# Substitutions in a nanobody designed against a DUF5615 protein

The starting design was a 122-residue nanobody (VHH) that could not be placed reliably on its target, a bacterial DUF5615 domain-containing protein. All structures and binding effects described here were computed, not measured.

Starting design: QVQLQESGGGLVQPGGSLRLSCAASGFSVSDYSLSWVRQAPGEGREWVSYISLRRGIIYYARSVKGRFTIARDNVKNTLYLLMDSLKSDDTAVYYCARLDSDSGGSSHSWHWGQGTQVTVSS

Target: MKLLLDEMWPPDMAGQLRHRGHDVEAVAERPELRGQPDPVVFDIAQTEGRAVVTENVIDYRPLAAVAISRGGSHCGLILTSNRRFPRHDPRTAGRLVTALHELLSRGLDLRDREYWVS

Structure prediction before any mutation:
């Protein structure tokens, strides 16, 4: 399973997950994705076969629904909440890297599904 | 060679309508995700509209939603932007763009057309 971390997540997190053998990229690492609207980012992620990791459920859930509604599919949404992964906490990035490493190691198929990181 | 040729720009009064065309050569518009992007003098580029290849995603910037329509014509191999209820703030150079991916599918870039000027002036 390949991941794309939404712009809110630090690019170093993608580097740490790559170091552990996972195919992970961040929007913040990619100049052609930074500052683009969420629908464009989502569509590029699907073209690359990447599940999107985001806190922004309000913007991304409808995009996933549209992808399915036209007989298509999407590569998955991995959702975080600020309650469980508060971005003001300096430990959050490390906790999320650990959680995503464990998720990726399980070999799950998130096609057309949401997964809440806990 | 891959080319995108925009046309249909011009001078129009506020409240007027225009249809921009982007004639494609060297590829089929049905095989790519495509955008309209505009740039007003002294400003950055603004993504106006986007149509995805196969996922049914269509995007419009908030400033144009309800007034502009993106459409593909596979027979004429052309992308359109239908612009209604034009305002002075719509004055810009409008570019058509094709989303390219490398052979590995892990990198993307935009291939740009030449641009067509739209001027909305009372």
């Amino acid at each position: 399973m390949k991941l794309l971390l939404d712009e809110m997540w630090p690019p170093d997190m993608a580097g740490q997950l790559r170091h552990r053998g996972h195919d992970v990229e961040a929007v913040a690492e990619r100049p052609e994705l930074r500052g683009q609207p969420d629908p464009v980012v989502f569509d590029i992620a699907q073209t690359e076969g990447r599940a999107v990791v985001t806190e922004n459920v309000i913007d991304y859930r409808p995009l996933a629904a549209v992808a399915i509604s036209r007989g298509g599919s999407h590569c998955g949404l991995i959702l975080t909440s600020n309650r469980r992964f508060p971005r003001h906490d300096p430990r959050t990035a490390g906790r999320l890297v650990t959680a995503l490493h464990e998720l990726l190691s399980r070999g799950l198929d998130l096609r057309d599904r949401e997964y809440w990181v806990s | 060679q891959v080319q995108l040729q925009e046309s249909g720009g011009g001078l129009v009064q506020p409240g007027g309508s225009l249809r921009l065309s982007c004639a494609a050569s060297g590829f089929s518009v049905s095989d790519y995700s495509l955008s309209w992007v505009r740039q007003a003098p002294g400003e950055g580029r603004e993504w106006v509209s986007y149509i995805s290849l196969r996922r049914g995603i269509i995007y419009y910037a908030r400033s144009v939603k309800g007034r502009f329509t993106i459409a593909r014509d596979n027979v004429k191999n052309t992308l359109y932007l239908l612009m209604d209820s034009l305002k002075s703030d719509d004055t810009a150079v409008y570019y058509c763009a094709r989303l390219d991916s490398d052979s590995g599918g892990s990198s993307h870039s935009w291939h740009w057309g030449q641009g067509t000027q739209v001027t909305v002036s009372s």

Residues are numbered sequentially along each chain, not by an antibody scheme. Each round made one substitution in the parent sequence, meaning the best binder design up to that point.

## CDR3 and the CDR2 face

In round 1, H108->E in CDR3 likely lost on binding against the parent sequence and was dropped. Neither design had a dependable pose, so contacts could not explain the difference.

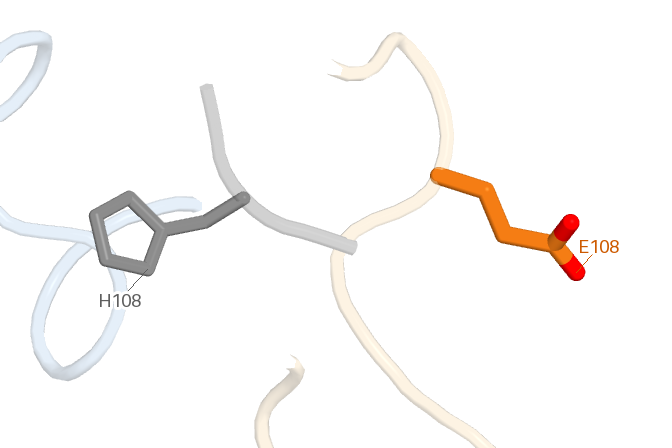
H108->E, with the old binder laid onto the new pose, the old side chain gray and the new one orange; target residues, blue in other close-ups, are too distant to be drawn. Throughout, dashed lines are the polar contacts of just the one model drawn; the description keeps to bonds found in a majority of the models.

In round 2, the CDR3 variant W110->L ranked lower for predicted binding than the parent sequence. Placement remained uncertain, leaving the cause unknown, and tryptophan stayed.

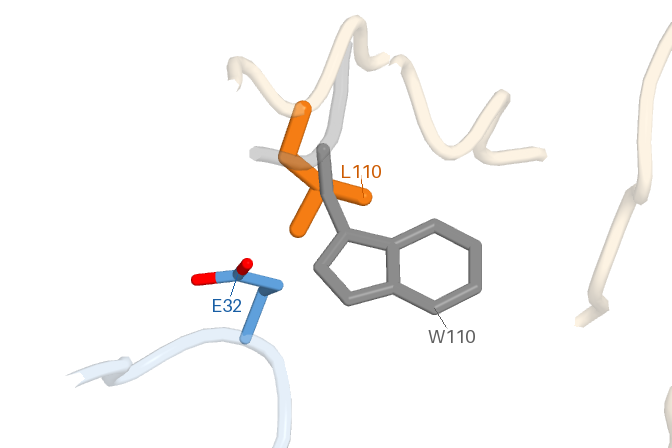
W110->L and target E32, with the old binder laid onto the new pose.

Round 3 introduced Y50->F in CDR2, and predicted affinity improved. A credible pose emerged, with F50 against target V40 and D43. Removing the hydroxyl may have let the ring settle more comfortably beside the nonpolar valine. F50 was carried forward.

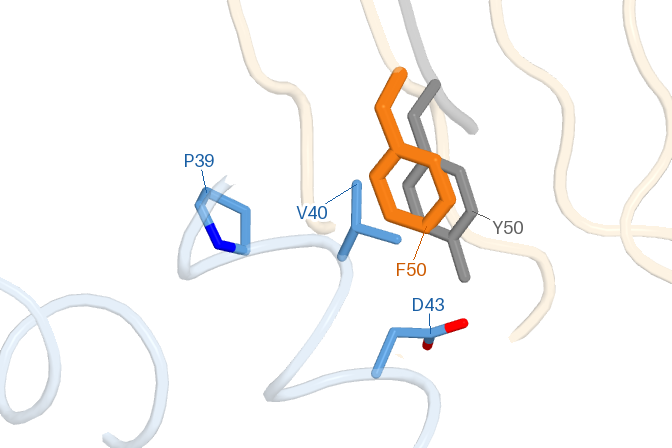
Y50->F with target P39, V40 and D43.

With H108->S in round 4, the modelled interaction was reinforced. Histidine had rested on target I44, T47 and E48 and hydrogen-bonded to E48; serine kept only the hydrogen bond. Meanwhile, binder S101 reached target T47, and the backbone of binder G104 hydrogen-bonded to target K2, suggesting that a smaller side chain let CDR3 resettle. Serine also lacked the charge that might have set the earlier glutamate against E48. S108 was kept.

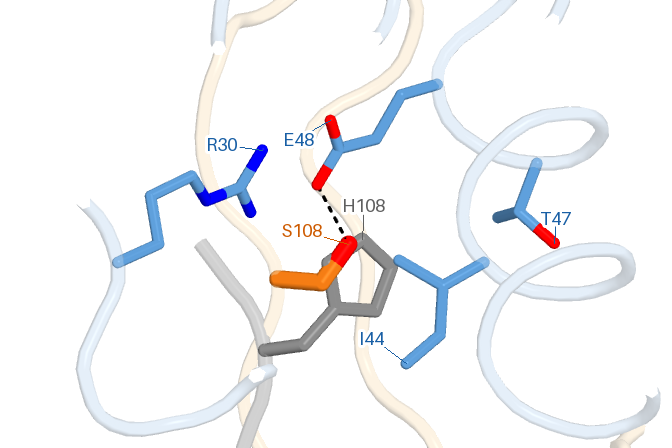
H108->S with target R30, I44, T47 and E48.

## CDR3 at the charged patch

In round 5, S106->P likely lost on binding to the parent sequence by a wide margin and was discarded. The serine backbone had hydrogen-bonded to target R30, whereas the variant could not be placed reliably. Proline restricts the backbone and lacks an amide hydrogen, either of which could have disrupted the loop.

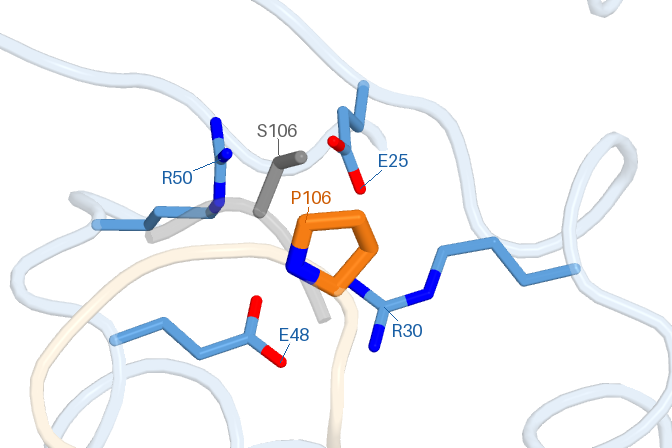
S106->P with target E25, R30, E48 and R50.

Compared with the parent sequence, the S107->R variant of round 6 ranked higher for predicted binding. Serine had only grazed target R30 and E48; arginine lay along E25 and R30 and formed a salt bridge with E25. That pairing apparently outweighed the nearby positive charge of R30 and the loss of the binder's S101, G104 and S106 contacts with target T47, K2 and R30, respectively. R107 joined the parent sequence.

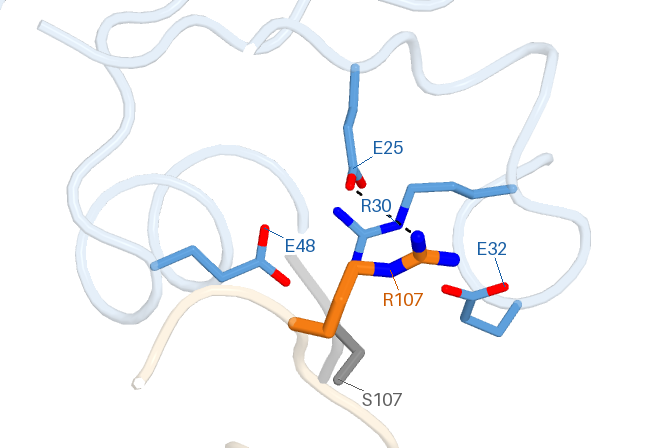
S107->R with target E25, R30, E32 and E48.

## CDR1 and CDR2 along the target helices

Round 7 tested the reversion F50->Y, and predicted affinity worsened. Tyrosine still lay against target V40 and D43 and added a hydrogen bond to D43, but binder I57 left target L63 and binder W110 left target V40. Accommodating the hydroxyl seemed to cost nonpolar packing elsewhere, and F50 stayed.

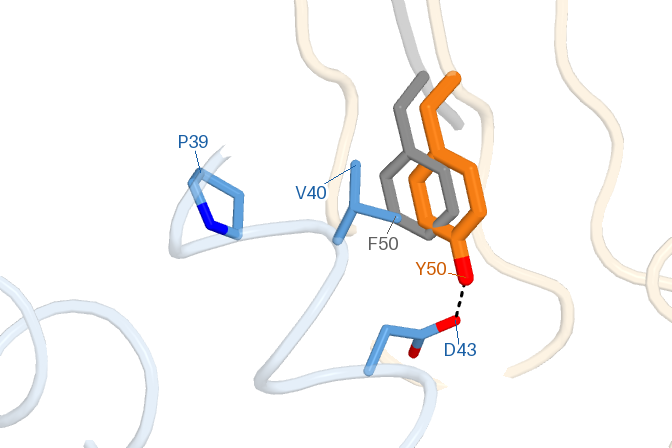
F50->Y with target P39, V40 and D43.

After R55->V in round 8, the computed strength of the interaction was essentially undisturbed. This CDR2 arginine had only brushed target V66, while valine sat against F42, D43 and A67. Binder R54 also met target T47, and the backbone of binder G56 hydrogen-bonded to target R70, but binder I57 lost target F42. Gains and losses may have cancelled, and the substitution was not adopted.

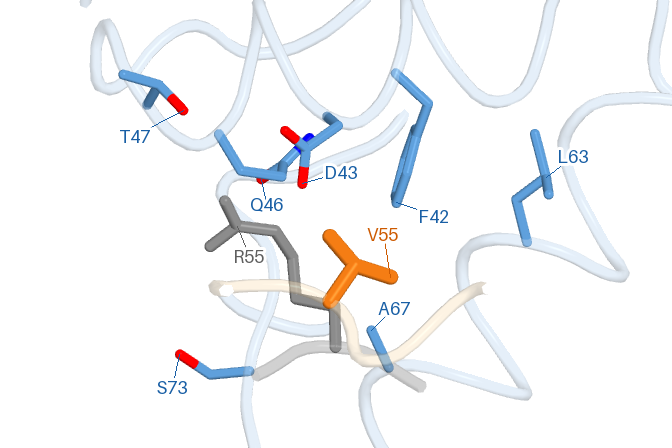
R55->V with target F42, D43, Q46, T47, L63, A67 and S73.

In round 9, S33->R in CDR1 likely lost heavily on binding against the parent sequence. Serine's hydrogen bond to target D43 gave way to a salt bridge with D43 and a hydrogen bond to T47, and the pose shifted. Binder F50 and Y59 gained target P39 and L63, respectively, binder I57 traded target F42 and L63 for A67, and binder W47 left target Q36. Arginine was probably too long to fit without displacing its neighbours, and S33 was retained.

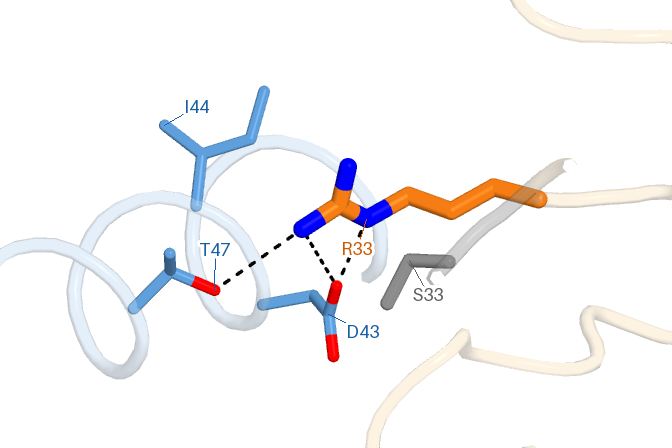
S33->R with target D43, I44 and T47.

## The CDR3 loop and position 50

The S106->W variant of round 10 ranked below the parent sequence for predicted binding and was set aside. The S106 backbone by then hydrogen-bonded to target R50. Tryptophan lost that bond and scarcely reached target E48, so its large ring apparently found no surface to cover.

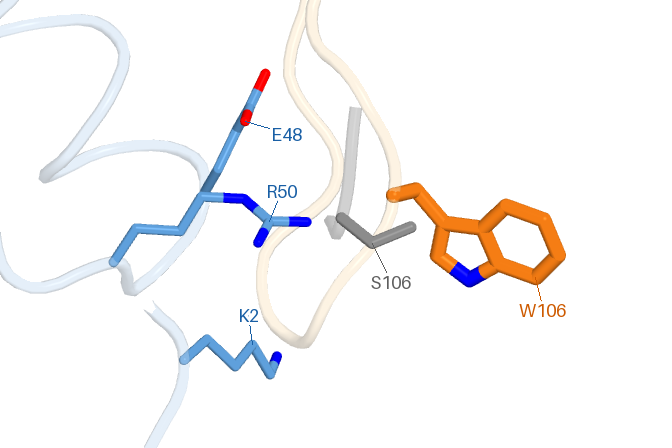
S106->W with target K2, E48 and R50.

Round 11 introduced F50->V, and predicted affinity worsened sharply. Phenylalanine had covered target V40 and D43, but the valine variant had no trustworthy pose and was dropped. Nonpolar character alone seemed insufficient without the reach of the ring.

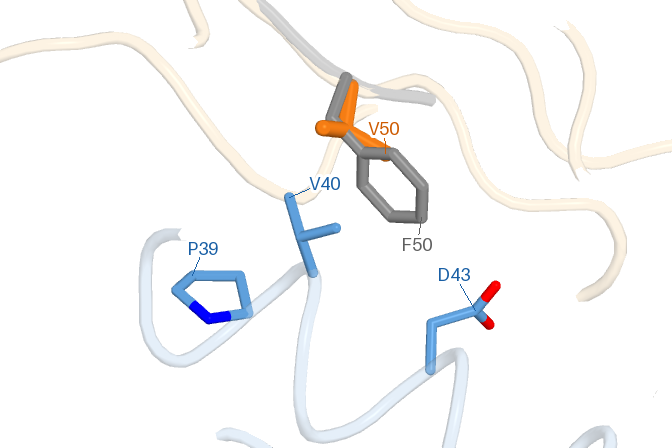
F50->V with target P39, V40 and D43, the variant laid onto the earlier design's pose.

With S106->D in round 12, the modelled interaction was undermined. The backbone hydrogen bond to target R50 disappeared, leaving glancing contacts with E25, R30, E48 and R50. Aspartate formed no salt bridge among these mixed charges. Together with proline and tryptophan, it suggested that the loop's shape favored a small, neutral, flexible residue, and S106 stayed.

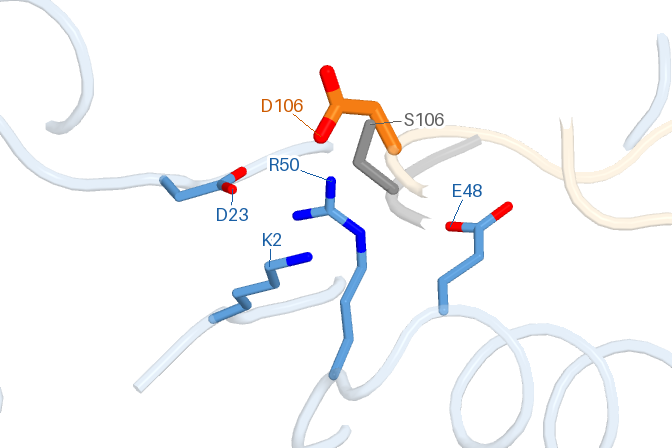
S106->D with target K2, D23, E48 and R50.

In round 13, S101->I in CDR3 likely won on binding against the parent sequence. Serine had hardly touched target T47, whereas isoleucine packed against T47 and E48, plausibly covering the threonine methyl group and the carbon portion of the glutamate. Although binder I57 lost target L63, I101 was carried forward.

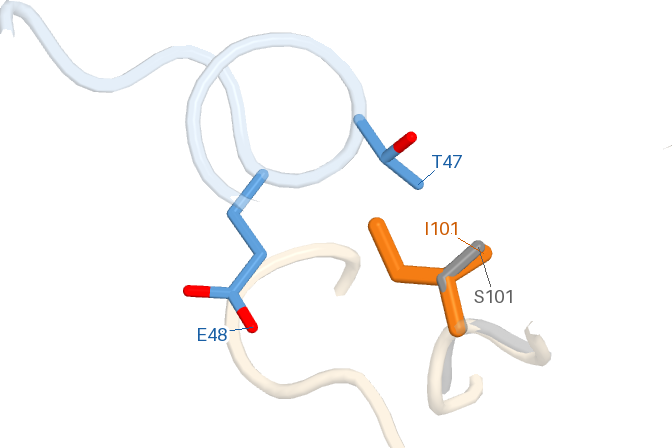
S101->I with target T47 and E48.

## Position 107 and the CDR2 aromatics

In round 14, the R107->T variant ranked far below the parent sequence for predicted binding. Arginine had lain against target E25 and R30, by then forming salt bridges with E25 and E32; threonine merely skimmed E25, R30 and E48. Binder S108 gained a hydrogen bond to target R30, while binder I57 lost target V66. The missing charge pairing probably dominated, and R107 stayed.

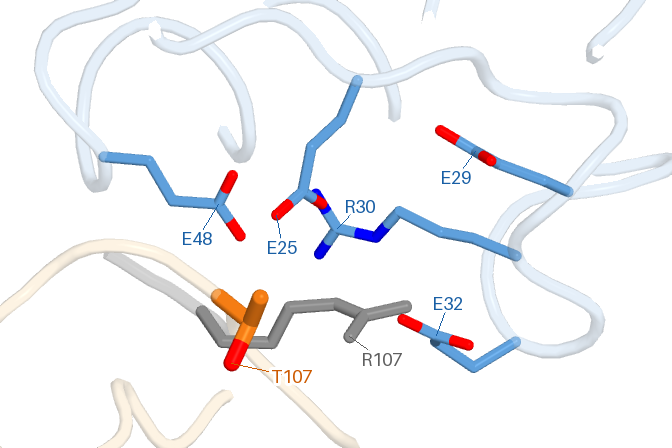
R107->T with target E25, E29, R30, E32 and E48.

Round 15 repeated F50->Y, now alongside I101, and predicted affinity worsened greatly. Tyrosine again kept the packing on target V40 and D43 and hydrogen-bonded to D43. Binder Y59 gained target V40, but binder S33 lost its bond to D43, and binder I57 left target F42 and V66. The hydroxyl may have competed with S33 and disturbed the surrounding fit. The variant was discarded.

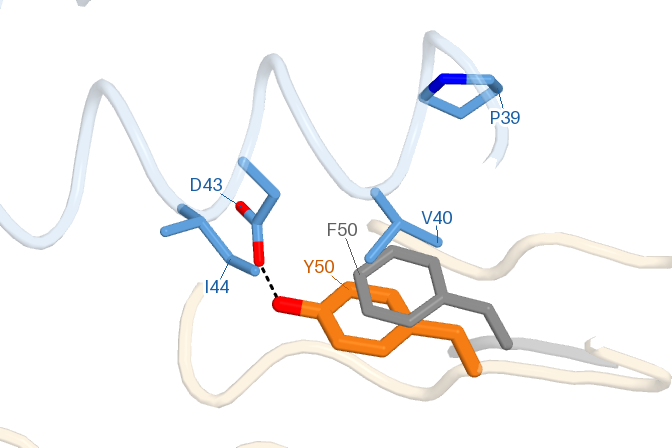
F50->Y with target P39, V40, D43 and I44.

With Y59->R in round 16, the computed interaction was severely undermined. This CDR2 tyrosine had rested on target P37 and P39, and the variant could not be positioned with confidence. Aromatic rings stack well on prolines, a fit that a flexible, charged side chain probably could not reproduce. Y59 was retained.

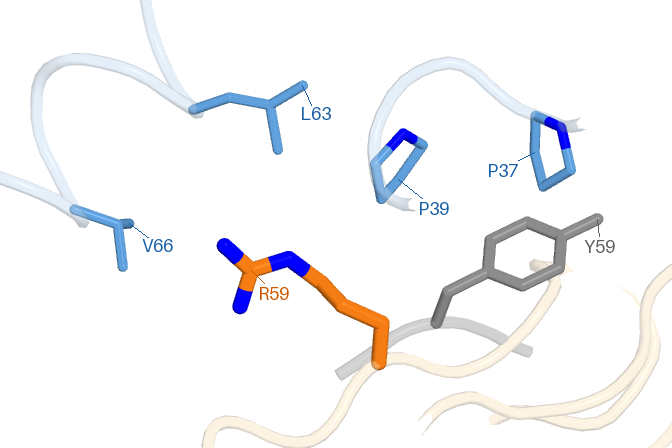
Y59->R with target P37, P39, L63 and V66.

In round 17, the reversion R107->S likely lost on binding to the parent sequence by a large margin. Serine gave up the salt bridges to target E25 and E32 and only grazed R30. Binder R54 also lost its salt bridge to target D43, and binder I57 left target V66. As with threonine, a short neutral side chain seemed unable to anchor CDR3, and arginine was kept.

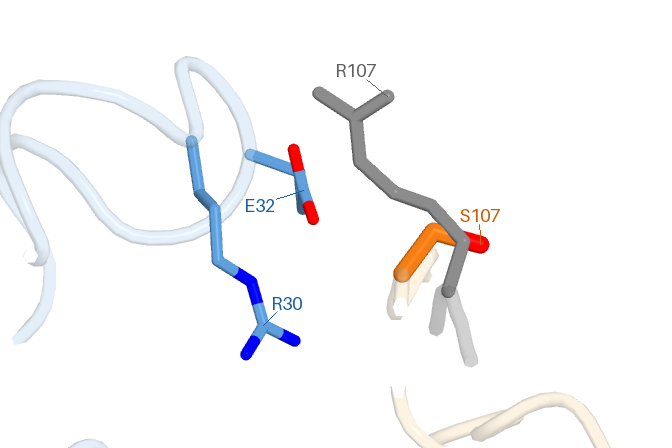
R107->S with target R30 and E32, the old binder laid onto the new pose.

## The interface as a whole

The best design came from round 13 and carried Y50->F, S101->I, S107->R and H108->S. It ranked far above the starting design for predicted binding, with a moderately confident interface.

Final design: QVQLQESGGGLVQPGGSLRLSCAASGFSVSDYSLSWVRQAPGEGREWVSFISLRRGIIYYARSVKGRFTIARDNVKNTLYLLMDSLKSDDTAVYYCARLDIDSGGSRSSWHWGQGTQVTVSS

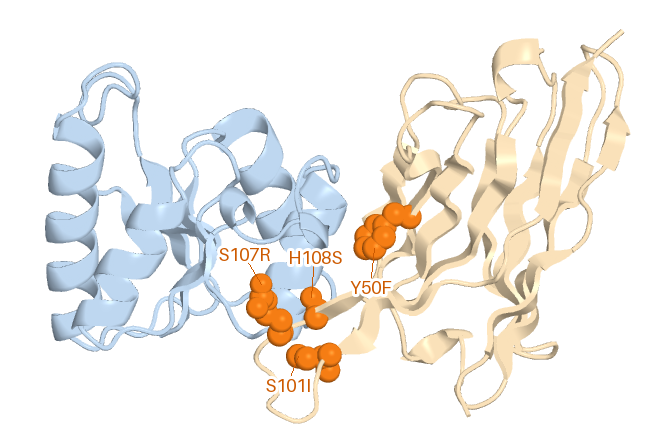
The final complex, with the target pale blue, the binder pale orange and side chains that differ from the start as orange spheres.

Around the target helix bearing V40 and D43, the predictions favored phenylalanine at binder position 50, tyrosine at 59 over P37 and P39, and a larger nonpolar residue such as isoleucine at 101 against T47 and E48. Target D43 was held by the binder's small S33 and S52 and by a salt bridge from R54. Further packing came from binder W47 on target Q36 and P37, I57 on F42 and V66, L99 on I44 and T47, and W110 on V40. Positions 47, 52, 54, 57 and 99 were never varied, so their preferences remained untested.

At the charged patch, the predictions favored a long, positive side chain at binder position 107 to reach target E25 and E32, flanked by serines at 106 and 108. They disfavored tyrosine or valine at 50, arginine at 33 or 59, short neutral residues at 107, and proline, tryptophan or aspartate at 106. They also weighed against adding a hydrogen bond or salt bridge to target D43 at the expense of the surrounding packing.